Antibody variants against holo-[acyl-carrier-protein] synthase

The target is holo-[acyl-carrier-protein] synthase from Chloroflexota: MLRCGIDMIEHERVAAGIERLGERFLNRFFTPGERTDCEDAPHRLAARLAGKEAVAKALGTGIGDVRWVDIEIRVDNPRKRPTLHLHGNAAKLSTEMGLTQWDISLCHTNEYASAMAVAMGSPLQTP

The starting antibody Fv, with its heavy chain (HC) and light chain (LC) each numbered sequentially: VH: QVQLVQSGAEVKKPGASVKVSCKAFGYTFTFYFIHWVRQAPGQGLEWVGWINPDNGKSNYAQKFQGRVTMTRDTSISTAYMELSRLRSDDTAVYYCARLDDDIFAFDIWGQGTMVTVSS VL: DIQMTQSPSSVSASVGDRVTIACRASESIYFLLNWYQQRPGKAPQLLIYAASSLHSGVPSRFSGSGSGTDFTLTINSLQPEDFATYYCQQDSFLTITFGGGTKLEIK

All structures and binding effects described here are computed predictions, not laboratory measurements.

Mutant 1. We change LC Asp91 to Leu in CDR-L3, where the aspartate forms a salt bridge with target Arg20. This is predicted to be strongly deleterious, and we keep the starting design. The antibody can no longer be placed reliably on the target, plausibly because leucine offers the arginine no countercharge.

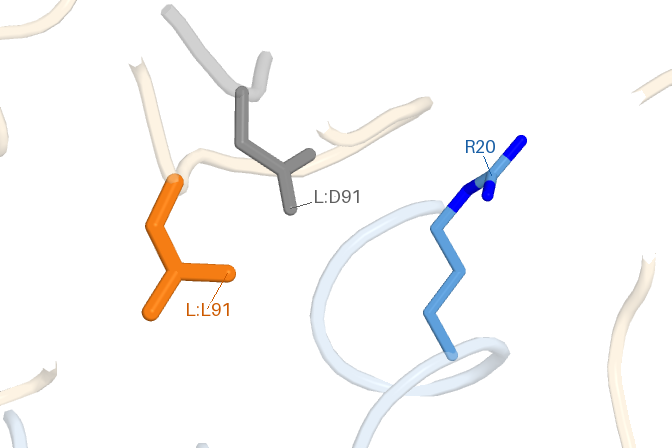
LC Asp91 to Leu beside target Arg20, with the old side chain gray, the new one orange and the target blue. The close-ups each come from a single predicted structure, whose polar contacts are dashed; only those that persist from model to model count as bonds in the text.

Mutant 2. We combine LC Ser28 to Gly with LC Ser92 to Pro. Both serines hydrogen-bond through their backbones to target Arg13, and Ser28 also bonds to target Asp7. The modelled interaction gets much weaker, so both are dropped. No dependable binding geometry emerges. Proline may distort CDR-L3 and glycine may loosen CDR-L1, but we cannot separate their effects.

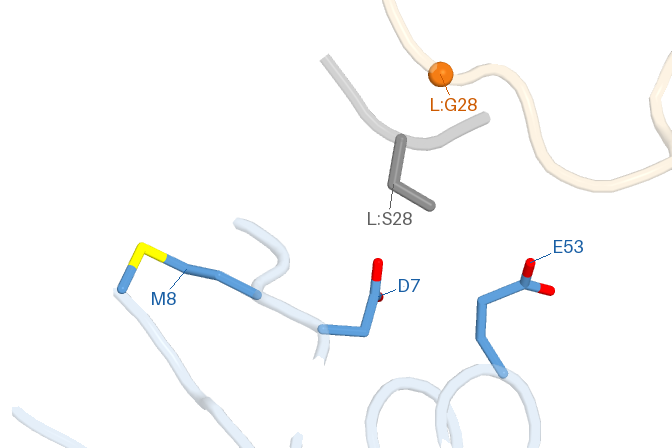
LC Ser28 to Gly, with target Asp7, Met8 and Glu53.

Mutant 3. In CDR-H3 we change HC Asp101 to Tyr. The aspartate lies against target Leu21 and Arg24 and pairs with the arginine's charge. The change is predicted to be neutral and is not kept. Tyrosine touches both residues without the salt bridge, so its larger surface may compensate.

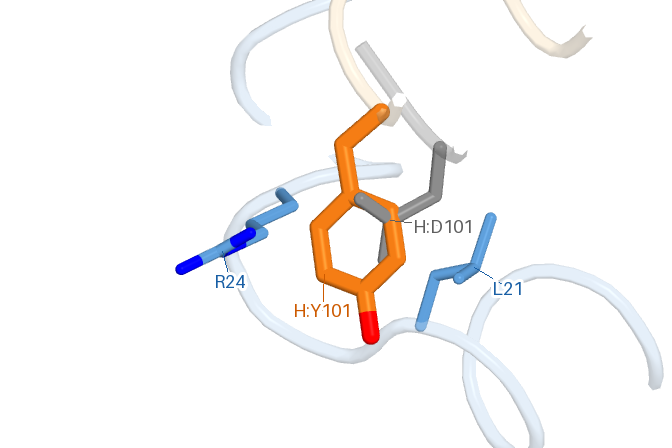
HC Asp101 to Tyr, with target Leu21 and Arg24.

Mutant 4. In the same loop we change HC Phe104 to Ile, replacing a ring that contacts target Leu21, Arg28 and Phe29. This is computed to be favorable and gives the best design so far. Isoleucine keeps Leu21 and Arg28 but gives up Phe29. A smaller hydrophobic group may fit more comfortably, although the contacts alone do not explain the gain.

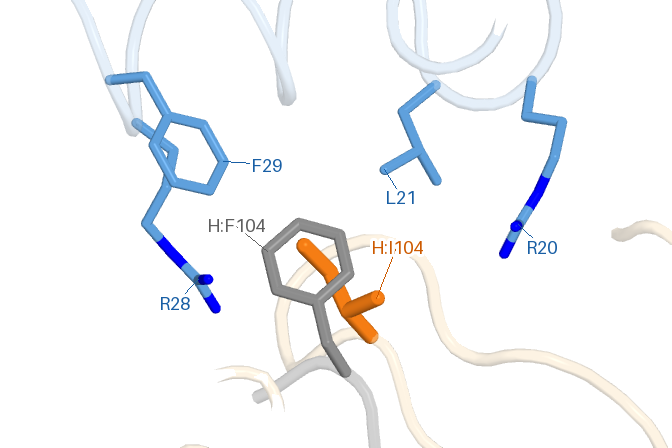
HC Phe104 to Ile, with target Arg20, Leu21, Arg28 and Phe29.

Mutant 5. With HC Ile104 in place, we change HC Asp101 to Leu. Here the aspartate rests against target Leu21 and Arg24 without a salt bridge. Predicted binding is essentially unchanged, so aspartate stays. Leucine contacts only Leu21, perhaps trading the arginine contact for a better hydrophobic match.

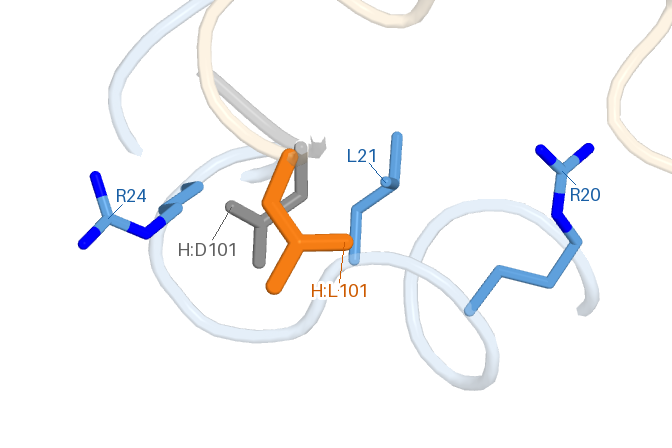
HC Asp101 to Leu, with target Arg20, Leu21 and Arg24.

Mutant 6. In CDR-L1 we change LC Phe31 to Gly, removing a ring that sits against target Ile63 and Trp68. The mutant is a far better predicted binder and becomes the best design so far. Glycine only grazes Trp68, but the LC Tyr30 backbone now hydrogen-bonds to that residue. LC Ser28 gains a bond to target Asp7, while HC Asp102 loses its backbone bond to target Arg28. Removing the ring probably lets the neighboring loop residues settle against the target.

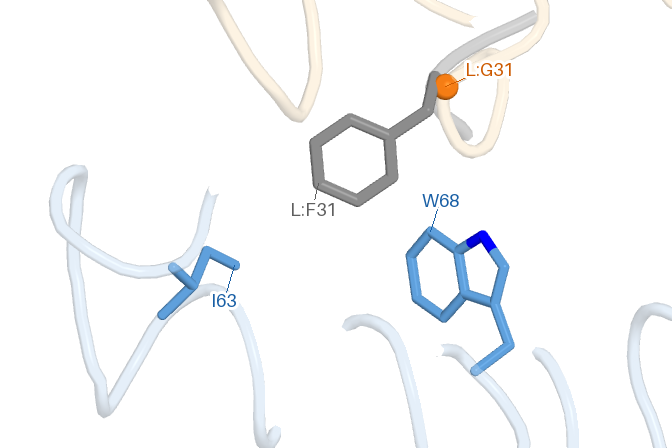
LC Phe31 to Gly, with target Ile63 and Trp68.

Mutant 7. We change LC Ser28 to Tyr. The serine now hydrogen-bonds to target Asp7 and Glu53, and through its backbone to target Arg13. The change is expected to hurt badly and is discarded. Tyrosine leans on target Glu53 and Lys57 but makes none of those bonds, and LC Glu27 loses its salt bridge to Arg13. The bulky ring likely displaces this stretch of loop.

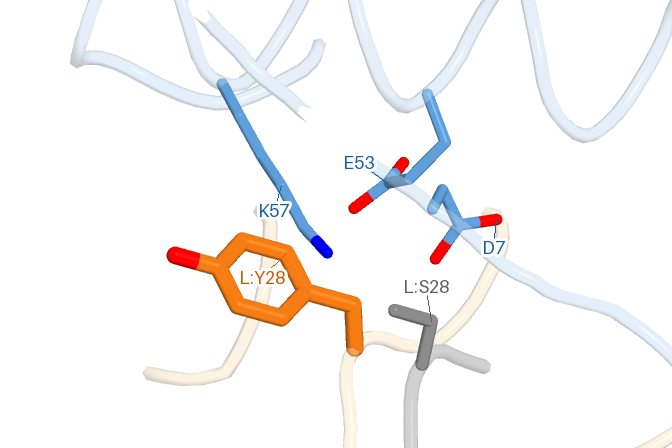
LC Ser28 to Tyr, with target Asp7, Glu53 and Lys57.

Mutant 8. We pair HC Asp101 to Ser with LC Tyr30 to Asn. The aspartate forms a salt bridge with target Arg24, while the tyrosine bonds to target Asp7 and contacts Ile9, Arg13, Leu49, Glu53 and Trp68. The pair is computed to be unfavorable, and neither is kept. Serine hardly reaches the target. Asparagine bonds to Arg13 and retains Leu49 and Trp68, but loses the rest. Since HC position 101 tolerates other changes, the missing ring is the likelier cause, though it is not tested alone.

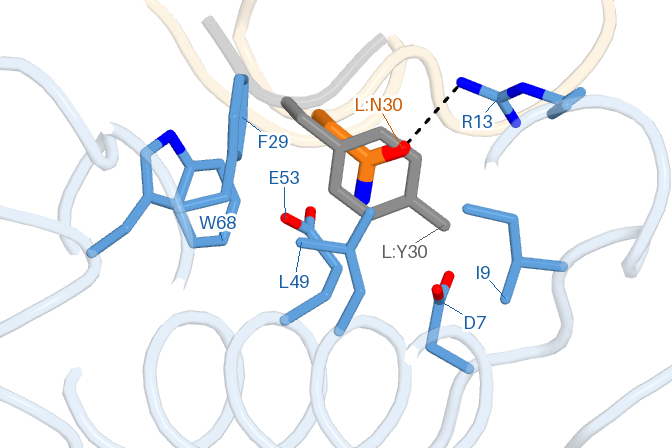
LC Tyr30 to Asn, with target Asp7, Ile9, Arg13, Phe29, Leu49, Glu53 and Trp68.

Mutant 9. We change LC Asp91 to Glu and LC Phe93 to Asp. Asp91 pairs with target Arg20, and Phe93 nestles among target Arg13, Ala16, Gly17, Phe25 and Phe29. This is a far poorer predicted binder, and we set it aside. The complex is too uncertain to assign contacts. A charge in that largely nonpolar pocket is probably costly, and the longer glutamate may also misalign the salt bridge.

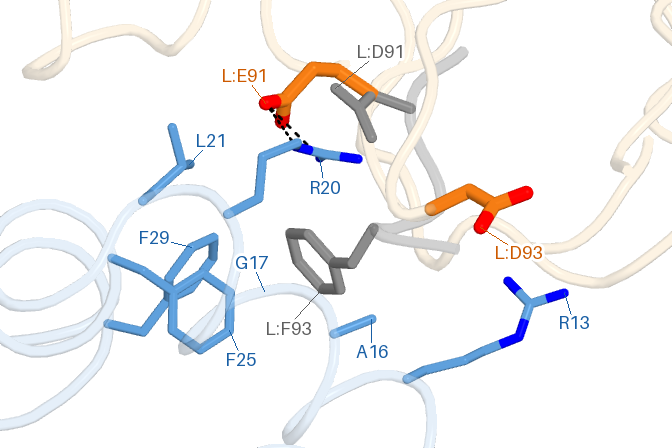
LC Phe93 to Asp and LC Asp91 to Glu, with target residues including Arg20, Phe25 and Phe29.

Mutant 10. We change LC Ser28 to His, replacing the serine that bonds to target Asp7, Glu53 and Arg13. The modelled interaction gets much weaker, so serine stays. Histidine bonds to target Arg13, Glu53 and Lys57 but not Asp7, and the salt bridge from LC Glu27 to Arg13 again disappears. Together with tyrosine, this suggests that even a polar ring is too large here.

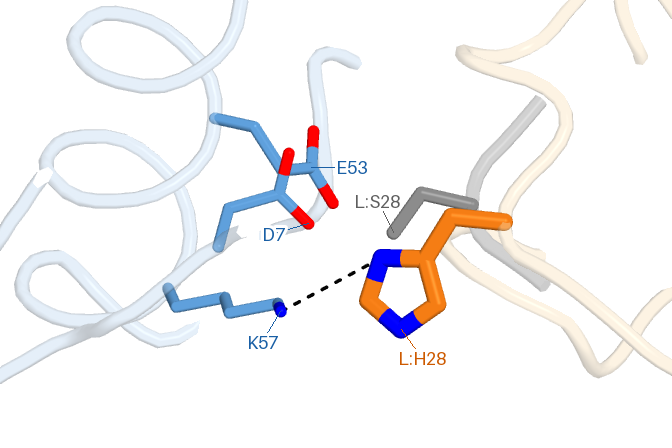
LC Ser28 to His, with target Asp7, Glu53 and Lys57.

Mutant 11. In CDR-H2 we change HC Trp50 to Tyr, where the tryptophan lies against target Arg20. The computed effect is neutral, and we retain tryptophan. Tyrosine makes the same contact, suggesting that either aromatic ring can support the arginine.

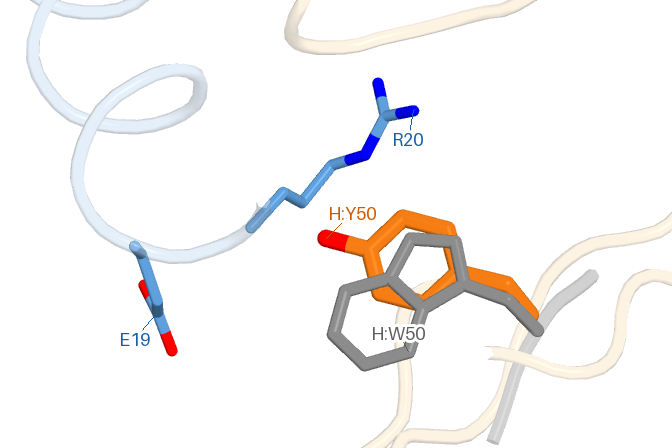
HC Trp50 to Tyr, with target Glu19 and Arg20.

Mutant 12. We combine HC Leu99 to Val with LC Leu32 to Met. The first leucine only brushes target Arg20 and Leu21, and the second contacts target Phe29. The pair is expected neither to help nor to hurt and is not carried forward. Valine makes no consistent target contact, methionine keeps Phe29, and LC Phe93 loses target Ala16. These conservative changes appear to preserve the packing that matters.

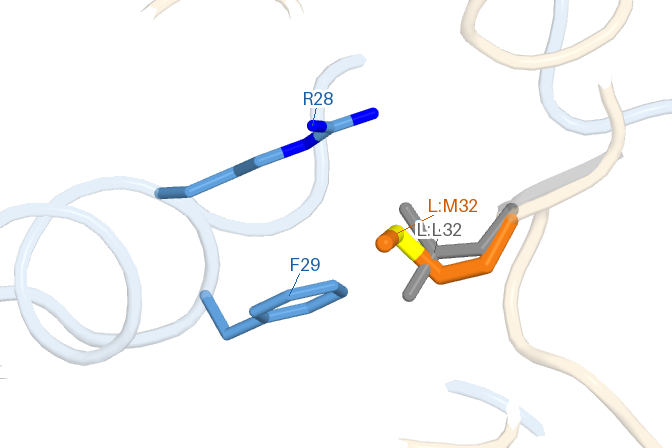
LC Leu32 to Met, with target Arg28 and Phe29.

Mutant 13. We change LC Ser92 to Glu, at a position whose backbone bonds to target Arg13. This is predicted to be deleterious and is dropped. Glutamate lies along Arg13 and forms a salt bridge with it, but the backbone bond is gone. The new charge pair apparently does not make up for the original geometry.

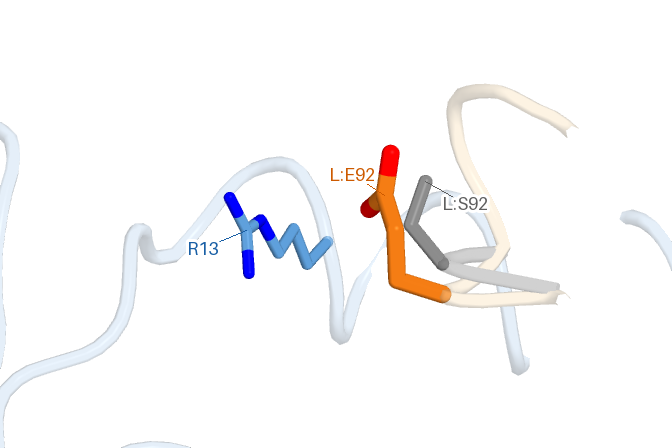
LC Ser92 to Glu, with target Arg13.

Mutant 14. We pair HC Asp101 to Leu with LC Ile29 to Ser. The aspartate forms a salt bridge with target Arg24, and the isoleucine has only a glancing contact with target Arg13. The modelled interaction gets stronger, and both changes are kept. Leucine contacts target Leu21 and Arg24, while serine remains at the fringe of Arg13. LC Phe93 gains target Leu49 and loses Ala16, and LC Ser28 loses its bond to target Asp7. Hydrophobic packing and a shift in CDR-L1 may both contribute. Leucine alone is computed to be neutral in an earlier background, and serine is never tested alone, so neither can take the credit.

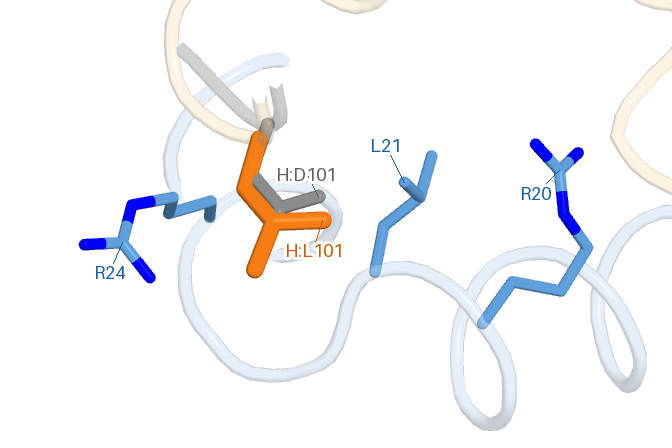
HC Asp101 to Leu, with target Arg20, Leu21 and Arg24.

Mutant 14 is the best design overall and a far better predicted binder than the start. It carries HC Asp101 to Leu, HC Phe104 to Ile, LC Ile29 to Ser and LC Phe31 to Gly.

Its sequence: VH: QVQLVQSGAEVKKPGASVKVSCKAFGYTFTFYFIHWVRQAPGQGLEWVGWINPDNGKSNYAQKFQGRVTMTRDTSISTAYMELSRLRSDDTAVYYCARLDLDIIAFDIWGQGTMVTVSS VL: DIQMTQSPSSVSASVGDRVTIACRASESSYGLLNWYQQRPGKAPQLLIYAASSLHSGVPSRFSGSGSGTDFTLTINSLQPEDFATYYCQQDSFLTITFGGGTKLEIK

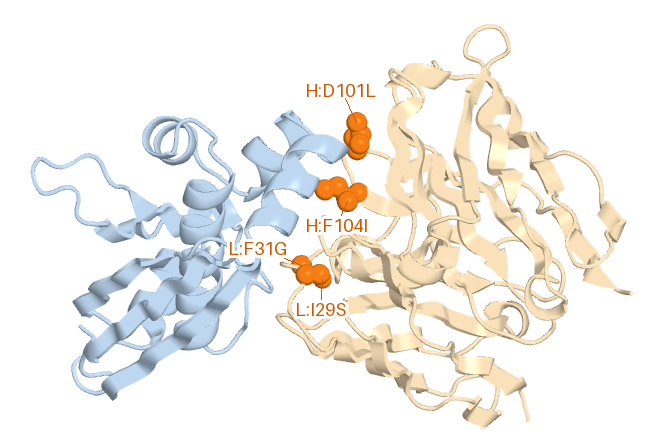
The final complex, with the target pale blue, the antibody pale orange and the changed side chains as orange spheres.

For this target, the predictions favor an interface built around two light-chain aromatics: LC Tyr30 against target Ile9, Leu49 and Trp68, and LC Phe93 against target Phe25 and Phe29. They favor aspartate at LC 91 facing target Arg20, with tryptophan or tyrosine at HC 50 alongside. Small serines at LC 28 and 92 preserve the backbone bonds to target Arg13. Glycine is preferred to phenylalanine at LC 31, and isoleucine at HC 104 suits the surface around target Leu21. HC 101 is tolerant, with leucine favored in combination with LC Ser29.

The predictions argue against rings at LC 28, leucine at LC 91 and glutamate at LC 92. Less certainly, because the evidence comes from paired changes, they also disfavor small polar replacements for LC Tyr30 or Phe93, and glycine at LC 28 together with proline at LC 92.